A tryptophan on one helix of the target, a GCN5-related N-acetyltransferase from Shewanella, lay against a whole cluster of side chains from the starting design, an 81-residue helical minibinder. All structures and outcomes here were computed rather than measured, and experiments might disagree.

Target sequence: MNEFEDLCHFRTPRLTVSSWWEHVNCGVSEVKLAQTVLETLTPGVTATLPEGWQDINHIEDALLWMNDRASESCFLVVQESSDDQVIGFVFLHELAQELEAIAQGADNASIKSELHLGYLLAENYWGKGYASELIAGLVEWAKASGEVKSFVGGVDIDNTASIMVMEKNGFTFHQSEGRNNTLFMQLELDKPSLSRSKFN

Starting binder: MTVYEEFLARKELFKIFRRVFAELLRERGGELAGMTLEERVELFNRELREFMAESGEEEILDPEATEAAARRFLEDWFREQ

Structure prediction before any mutation:
């Protein structure tokens, strides 16, 4: 399972990001979260999301969508900090190499995760710098945690806004499985410092 | 049982609740609107028991706590509607 679901909690100047489990375990927020999913997954938002994420038309569709995301990934909720309005979601997947190492009994603290990153924001929050702020905050959290070595994200080739957000935060193109109009971008967090003072 | 183990158990239990409840909404949502809370709880618990028996999901260690959690889930859901 995704250990990061219990660990990823951070704030930026305008955003609070926390696990969806925290929201639904309190009970009252689950209905509101499902309603928010219905409102967020508009045709404009879903046009660049994975096949099968379209046509969320009823609250039971949203409920199952949330359950699927929480089962397959570390599913995070993004709130505007001033009014606690849910404005989007983040999805983090641990890549298979991490899971294989754990299954082989490797529990060395030096083993860090490579995470597949996805995110979305409701349309009314586009063009206001929230996406860049979100990704920057996530990267800062990952660096401070010491548990993440890299992020990989798939972005629709036509989604220039997301590409620019990722590039702004240091992601570069990763030449690999860019089928179905998807480009993969990567950020390494474990690069050694070029400063020679750290080696003295 | 540690607090962390209890947290994980509730997390998995709520995934089951959501799956069962979504199906119930799809098939009988109109009936649910006309029910009292007690009727909804009784129906949900029946569907939950059938789901657990058919799916082979790991048994919940505390049936009384499970029924209490299911009641709270339904109370919260319908209060917010």
């Amino acid at each position: 399972m995704n250990e990061f679901e219990d660990l990823c909690h951070f704030r930026t100047p305008r955003l609070t990001v926390s696990s969806w489990w925290e929201h639904v375990n309190c009970g009252v927020s689950e209905v509101k979260l499902a309603q928010t999913v219905l409102e967020t997954l508009t045709p404009g938002v879903t046009a660049t999301l994975p096949e099968g994420w379209q046509d969320i038309n009823h609250i039971e569709d949203a409920l199952l969508w949330m359950n699927d995301r929480a089962s397959e990934s570390c599913f995070l909720v993004v709130q505007e900090s001033s009014d606690d309005q849910v404005i989007g979601f983040v999805f983090l997947h641990e890549l298979a190499q991490e899971l294989e190492a754990i299954a082989q009994g490797a529990d060395n603290a030096s083993i860090k995760s490579e995470l597949h990153l996805g995110y979305l924001l409701a349309e009314n929050y586009w063009g206001k710098g929230y996406a860049s702020e979100l990704i920057a905050g996530l990267v800062e959290w990952a660096k401070a945690s010491g548990e993440v070595k890299s992020f990989v994200g798939g972005v629709d080739i036509d989604n220039t806004a997301s590409i620019m957000v990722m590039e702004k935060n240091g992601f570069t193109f990763h030449q690999s499985e860019g089928r179905n109009n998807t480009l993969f971008m990567q950020l390494e967090l474990d690069k050694p410092s070029l400063s020679r003072s750290k080696f003295n | 049982m540690t607090v962390y183990e209890e947290f994980l158990a509730r997390k998995e239990l709520f995934k089951i609740f959501r799956r069962v409840f979504a199906e119930l909404l799809r098939e009988r949502g109109g009936e649910l609107a006309g029910m009292t809370l007690e009727e909804r709880v009784e129906l949900f618990n029946r569907e939950l028991r059938e789901f657990m028996a058919e799916s082979g999901e790991e048994e919940i260690l505390d049936p009384e706590a499970t029924e209490a959690a299911a009641r709270r889930f339904l109370e919260d859901w319908f209060r917010e509607q």

That tryptophan, Trp21, met Phe7, Arg10, Lys11 and Phe14 of binder helix 1. The helix ran on past the target's Leu63 and Leu64 to its acidic Glu60 and Asp61, while binder helix 3 covered target Glu30, Val31 and Ile59. Every replacement was made in the binder, starting from the running best.

## Variant 1: positions 7 and 76

Binding was modelled for p.Phe7Met with p.Asp76Glu, which together made little difference. On helix 1, methionine lost the phenylalanine's contact with target Trp21; on helix 3, the longer acid only grazed target Gly27, Ser29 and Val31. The starting design was retained.

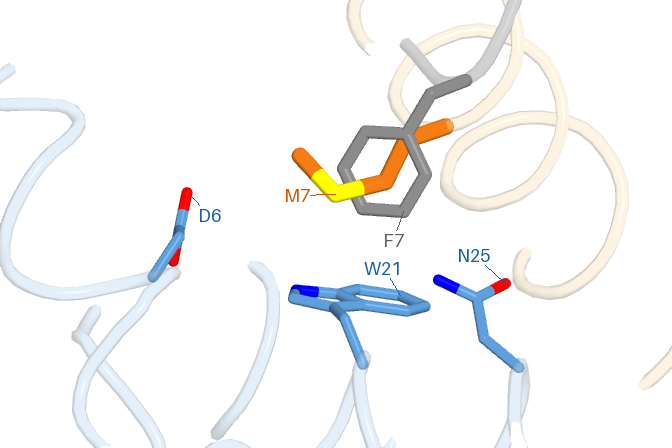
The p.Phe7Met replacement, old side chain gray and new orange, with target Asp6, Trp21 and Asn25 in blue. Only one of the repeated predictions is pictured each time, with dashes for its possible hydrogen bonds; only those that persist from model to model count as bonds in the text.

## Variant 2: positions 10 and 76

Once p.Arg10His and p.Asp76Tyr were made, the predicted interaction was badly undermined, and both were discarded. Arg10 had rested on target Trp21 and Asp76 had brushed target Val31, but the variant could not be placed reliably. Either lost reach at 10 or added bulk at 76 might have been responsible.

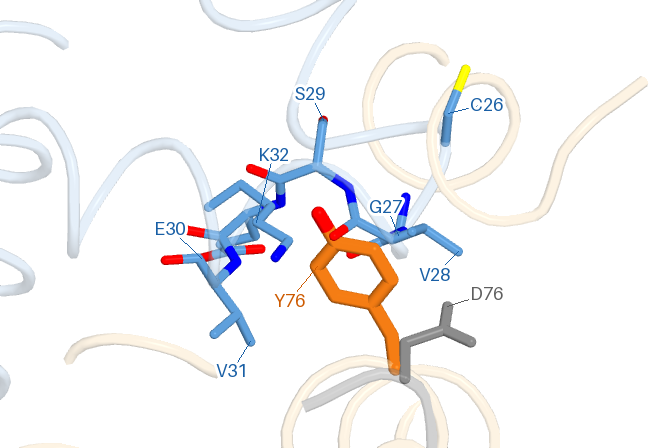
The p.Asp76Tyr replacement laid onto the earlier pose, beside target Ser29, Glu30 and Val31.

## Variant 3: positions 14 and 66

When the binder carried p.Phe14His and p.Thr66Val, its predicted affinity rose sharply, making this the running best. His14 kept the ring contact with target Trp21 and added a hydrogen bond to target Glu30, which phenylalanine cannot offer. The backbone of binder Phe7 also gained a hydrogen bond to Trp21. Position 66, on helix 3, had no lasting target contact either way, so histidine seemed the likelier cause, though it was not tested alone.

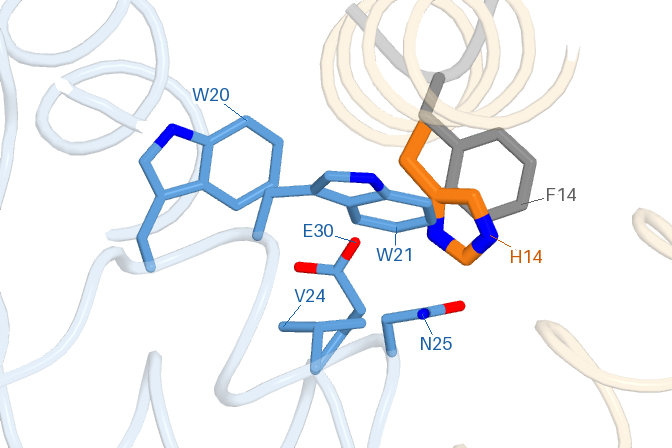
The p.Phe14His replacement among target Trp20, Trp21, Val24 and Glu30.

## Variant 4: position 11

Against the running best, p.Lys11Val was computed to be far worse and was dropped. Lysine had formed a salt bridge with target Glu5 and lain along target Trp20 and Trp21. No dependable pose emerged with valine, which presumably lacked both the reach and the charge for that job.

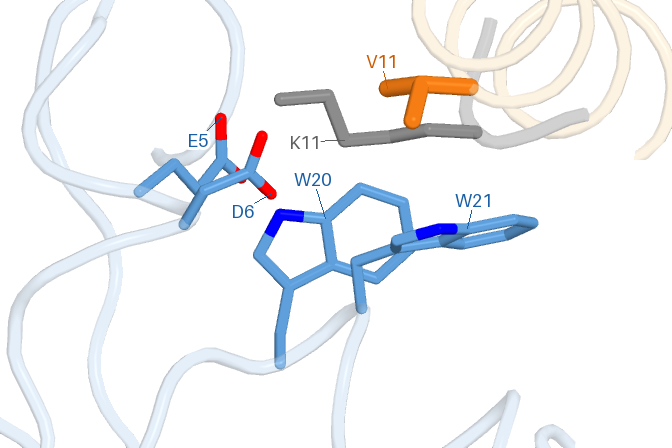
The p.Lys11Val replacement with target Glu5, Asp6, Trp20 and Trp21.

## Variant 5: position 22

Modelling of p.Ala22Glu indicated that it hurt binding severely, so alanine stayed. Its methyl group, on helix 1, had nestled against target Glu60, Leu63 and Leu64. The variant's position was uncertain, but a glutamate here would plausibly crowd the leucines and repel Glu60.

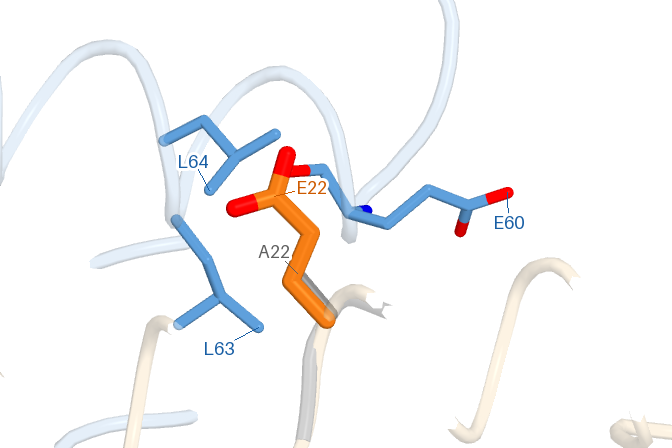
The p.Ala22Glu replacement laid onto the earlier pose, with target Glu60, Leu63 and Leu64.

## Variant 6: positions 7 and 72

With p.Phe7Met and p.Arg72Ala in place, the modelled interaction was strengthened, and both were carried forward. Met7 still touched target Asp6 and Trp21, though the backbone hydrogen bond went, and position 72 on helix 3 never steadily engaged the target. Elsewhere, binder His14 reached target Val24, and binder Asp76 hydrogen-bonded to target Ser29. The benefit may have been indirect, and neither replacement could claim it alone.

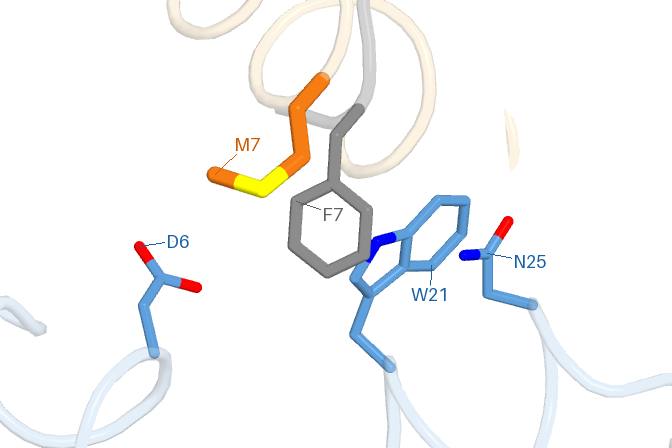
The p.Phe7Met replacement near target Asp6, Trp21 and Asn25.

## Variant 7: position 18

In a binder bearing p.Arg18Ala, expected affinity held about steady, and the running best kept arginine. This was surprising, since that helix 1 side chain had a salt bridge to target Glu30, a hydrogen bond to Asn67 and contacts with Trp20, Leu63 and Met66. Alanine retained only Leu63. Binder Lys15 gained a hydrogen bond to the backbone of target Ala70, but the contacts hardly explained such tolerance.

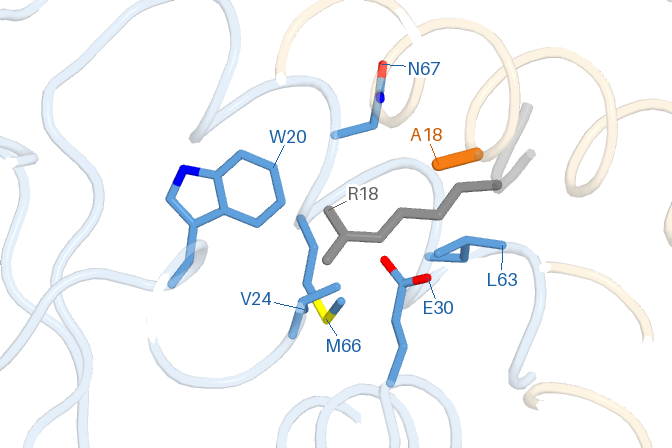
The p.Arg18Ala replacement amid target Trp20, Glu30, Leu63, Met66 and Asn67.

## Variant 8: position 26

The prediction for p.Arg26Lys was worse than for the running best, which stood. On helix 1, lysine still leaned on target Glu60 but lost the salt bridge to Asp61, and binder Met7 and Lys11 also shed contacts. With the charge unchanged, arginine's longer reach and broad guanidinium group probably mattered.

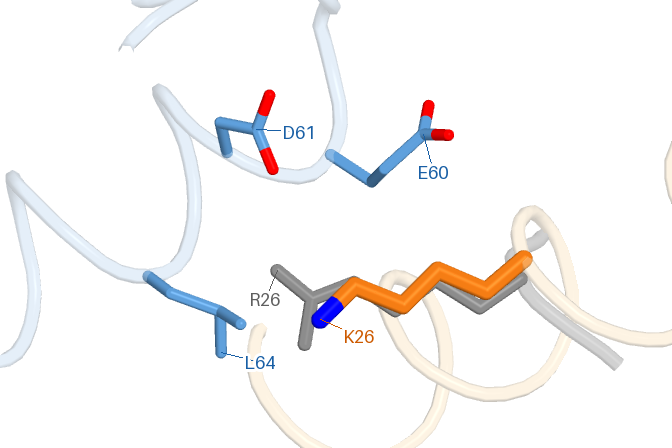
The p.Arg26Lys replacement opposite target Glu60, Asp61 and Leu64.

## Variant 9: positions 11 and 73

Binding was computed for p.Lys11Met with p.Phe73Trp, which hurt it greatly; neither was kept. Met11 touched target Met1 and Trp21 but gave up Trp20 and the salt bridges to Glu5 and Asp6. On helix 3, Trp73 stayed against target Glu30 and added a hydrogen bond to it. The lost charge looked the likelier culprit, although the bulkier ring may have contributed.

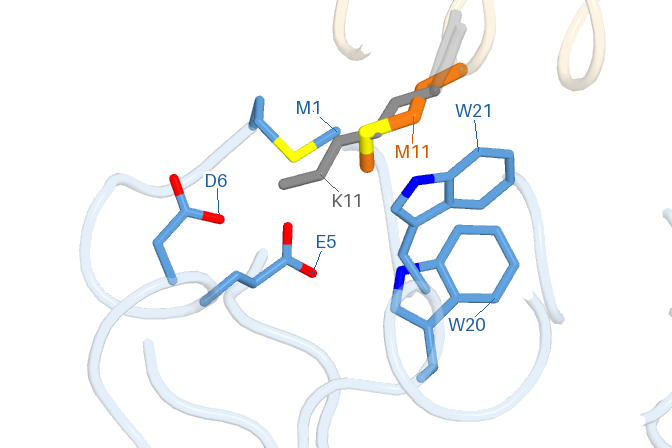
The p.Lys11Met replacement with target Met1, Glu5, Asp6, Trp20 and Trp21.

## Variant 10: position 73

Once p.Phe73Tyr was made, the predicted interaction grew stronger, and this became the running best. The ring still lay against target Glu30, and its new hydroxyl hydrogen-bonded to that residue. As the hydroxyl was the only chemical difference, giving the acid another donor was the natural explanation.

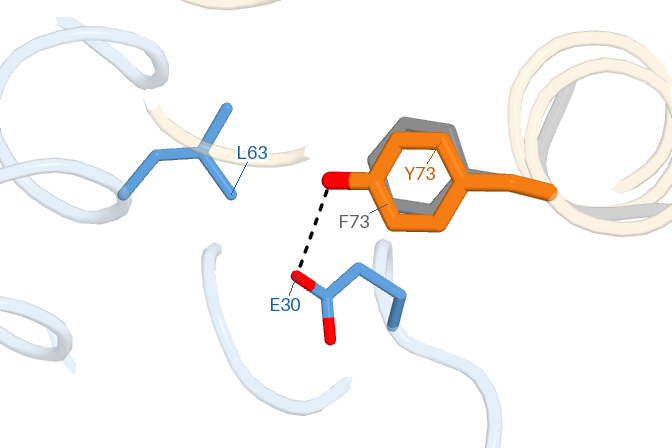
The p.Phe73Tyr replacement beside target Glu30 and Leu63.

## Variant 11: positions 15 and 22

When the binder carried p.Lys15Asn and p.Ala22Asn, its computed affinity fell steeply, and the pair was set aside. Lys15, on helix 1, had touched target Trp20 and hydrogen-bonded to target Ser71 and, through its backbone, Asn67. No trustworthy pose remained; asparagine may have been too short at 15, or too large and polar at 22.

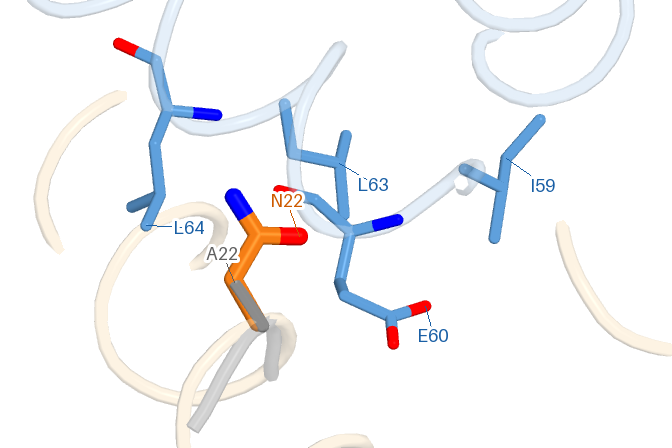
The p.Ala22Asn replacement laid onto the earlier pose, with target Ile59, Glu60, Leu63 and Leu64.

## Variant 12: positions 73 and 76

Compared with the running best, p.Tyr73Lys with p.Asp76His came out far worse in the prediction and went no further. Tyr73 had hydrogen-bonded to target Glu30, and Asp76 to target Ser29 and the Glu30 backbone. Lysine might seem a good partner for glutamate, but the complex could not be modelled with confidence, perhaps because this network was dismantled.

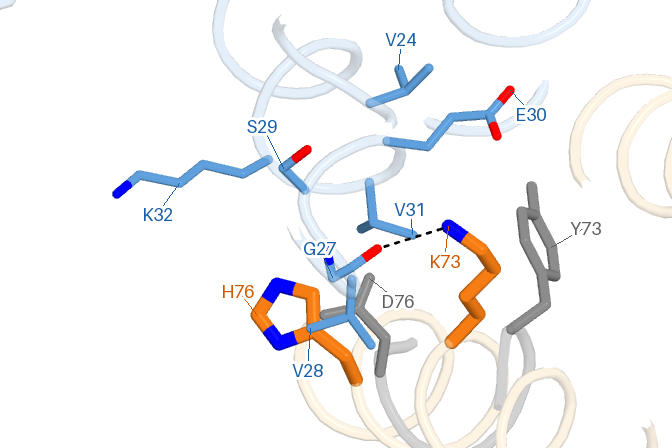
The p.Tyr73Lys and p.Asp76His replacements near target Ser29, Glu30 and Val31.

## Variant 13: positions 19 and 21

Binding was predicted for p.Arg19Asn with p.Phe21Tyr, both on helix 1, which hurt it, so neither stayed. Position 19 remained marginal, while Tyr21 settled more fully onto target Leu63. Binder Lys15, however, lost its hold on target Asn67 and Ser71, which may have outweighed the added packing.

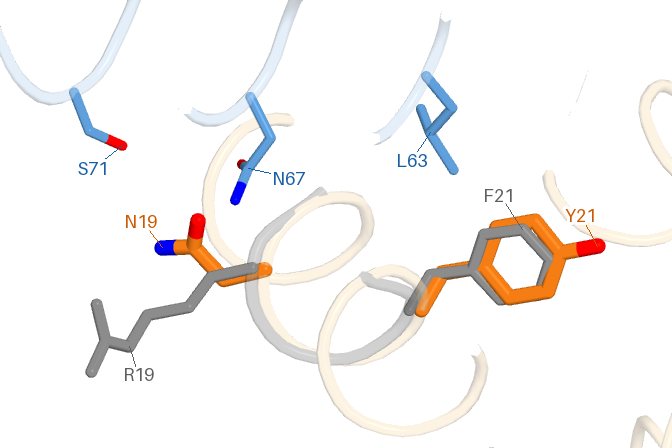
The p.Arg19Asn and p.Phe21Tyr replacements, with the old binder laid onto the new pose, near target Leu63, Asn67 and Ser71.

## Variant 14: position 4

After p.Tyr4Arg was introduced, the modelled interaction was greatly weakened, and tyrosine was retained. That residue, early in helix 1, had made no persistent target contact, whereas arginine formed a salt bridge with target Asp6. Yet binder His14 and Lys15 both left target Trp20, and Lys15 lost its packing against target Asn67. The new ion pair may have drawn the helix out of a better seat.

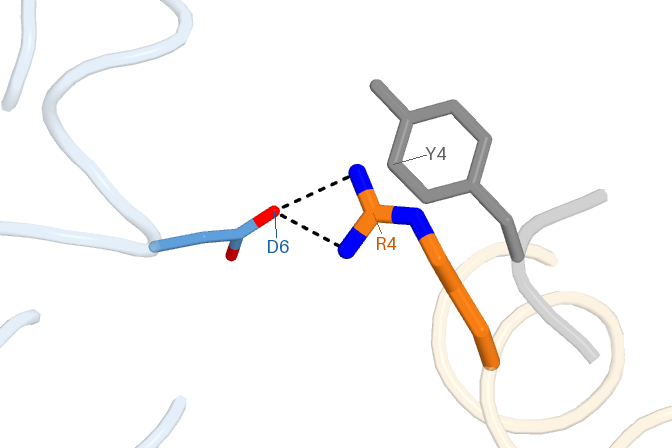
The p.Tyr4Arg replacement next to target Asp6.

## Variant 15: positions 10 and 22

With p.Arg10Leu and p.Ala22Phe, the binder's expected affinity plunged, and both were rejected. Arg10 had lain on target Trp21, and Ala22 against target Glu60, Leu63 and Leu64. The variant found no convincing placement. Phenylalanine suits leucines chemically, so its size was a plausible problem, though losing Arg10 could also have counted.

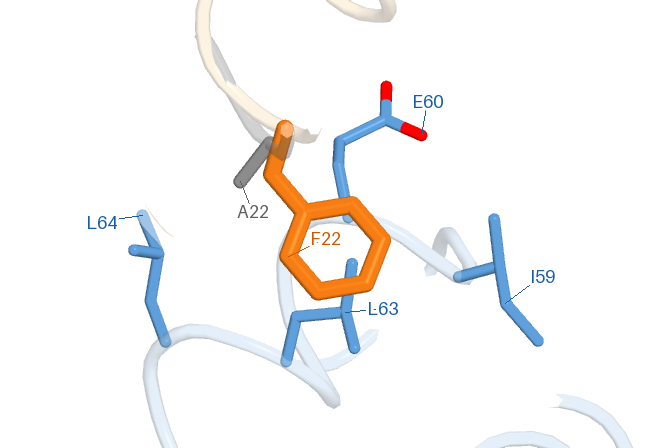
The p.Ala22Phe replacement laid onto the earlier pose, with target Ile59, Glu60, Leu63 and Leu64.

## Variant 16: positions 11 and 14

The combination of p.Lys11Ala and p.His14Phe was predicted to be far worse than the running best, which was unchanged. The pose was unreliable, but alanine could not supply lysine's salt bridges to target Glu5 and Asp6, nor phenylalanine the hydrogen bond to target Glu30. Either loss would fit the earlier variants at these positions.

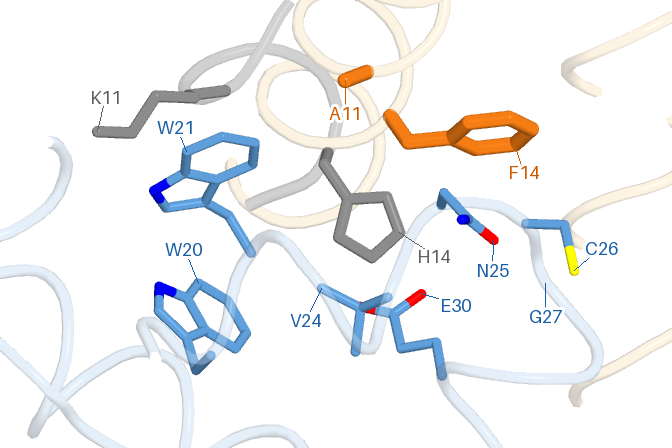
The p.Lys11Ala and p.His14Phe replacements with target Trp20, Trp21, Val24 and Glu30.

## Variant 17: position 25

Binding was modelled for p.Leu25Ala, which hurt it, so leucine remained on helix 1. Alanine still touched target Glu60, but target Leu63 now met binder Phe21 and lost binder Ala22. Leucine's bulk may have helped set the angle of the helix.

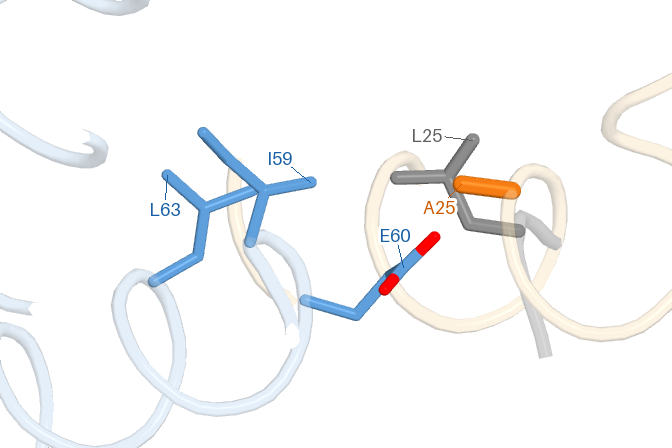
The p.Leu25Ala replacement beside target Ile59, Glu60 and Leu63.

## Variant 18: positions 10 and 26

Once p.Arg10Glu and p.Arg26Met were made, the computed interaction was severely undermined, and neither was adopted. Glu10 still rested on target Trp21, while Met26 touched target Glu60 and Leu64 but lost the Asp61 salt bridge. Binder His14 and Lys15 also slipped off target Trp20. Making the binder more negative probably suited this acidic site poorly.

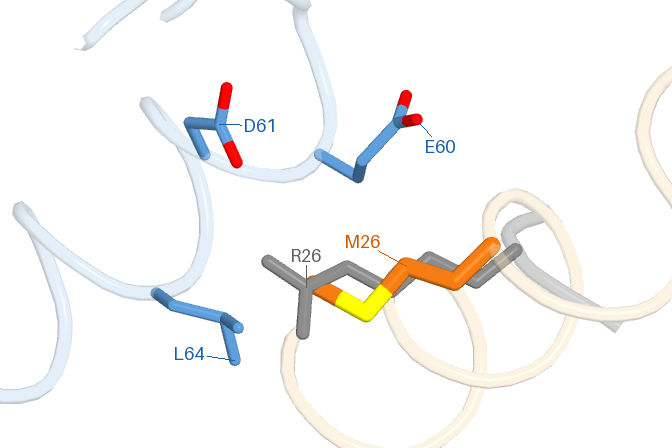
The p.Arg26Met replacement opposite target Glu60, Asp61 and Leu64.

## The resulting design

The overall best was variant 10, carrying p.Phe7Met, p.Phe14His, p.Thr66Val, p.Arg72Ala and p.Phe73Tyr. It was predicted to bind far better than the start, with a confidently modelled interface.

Final binder: MTVYEEMLARKELHKIFRRVFAELLRERGGELAGMTLEERVELFNRELREFMAESGEEEILDPEAVEAAARAYLEDWFREQ

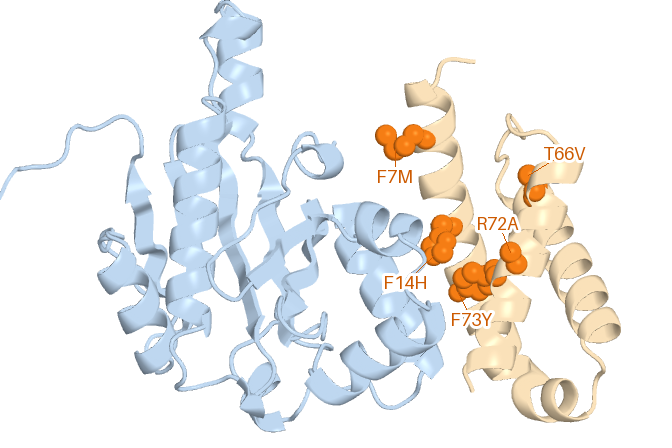
The whole final complex, target pale blue and binder pale orange, with side chains that differ from the start as orange spheres.

## What this target wants

The predictions favored rings that both pack and donate a hydrogen bond around target Glu30: tyrosine at binder position 73 and, less cleanly isolated, histidine at 14. Nearby, binder Asp76 hydrogen-bonded to target Ser29, and binder Trp77, never varied, covered target Val31, Ala34, Ile59 and Leu63.

Along helix 1 they favored long, positive side chains: Lys11 across the target's tryptophans to its Glu5 and Asp6, and Arg26 at its Asp61. Binder Arg10 and Lys15 also seemed worth keeping, though they were changed only alongside other positions. Facing target Glu60 and the neighboring leucines, the preference was for a small alanine at 22 and a fuller leucine at 25.

The predictions argued against enlarging binder position 22, removing the charge at 11, or shortening 25 or 26. Contacts alone were an imperfect guide, since the well-connected binder Arg18 could be trimmed at little predicted cost, while a new salt bridge from position 4 came with lost central packing and much weaker predicted binding.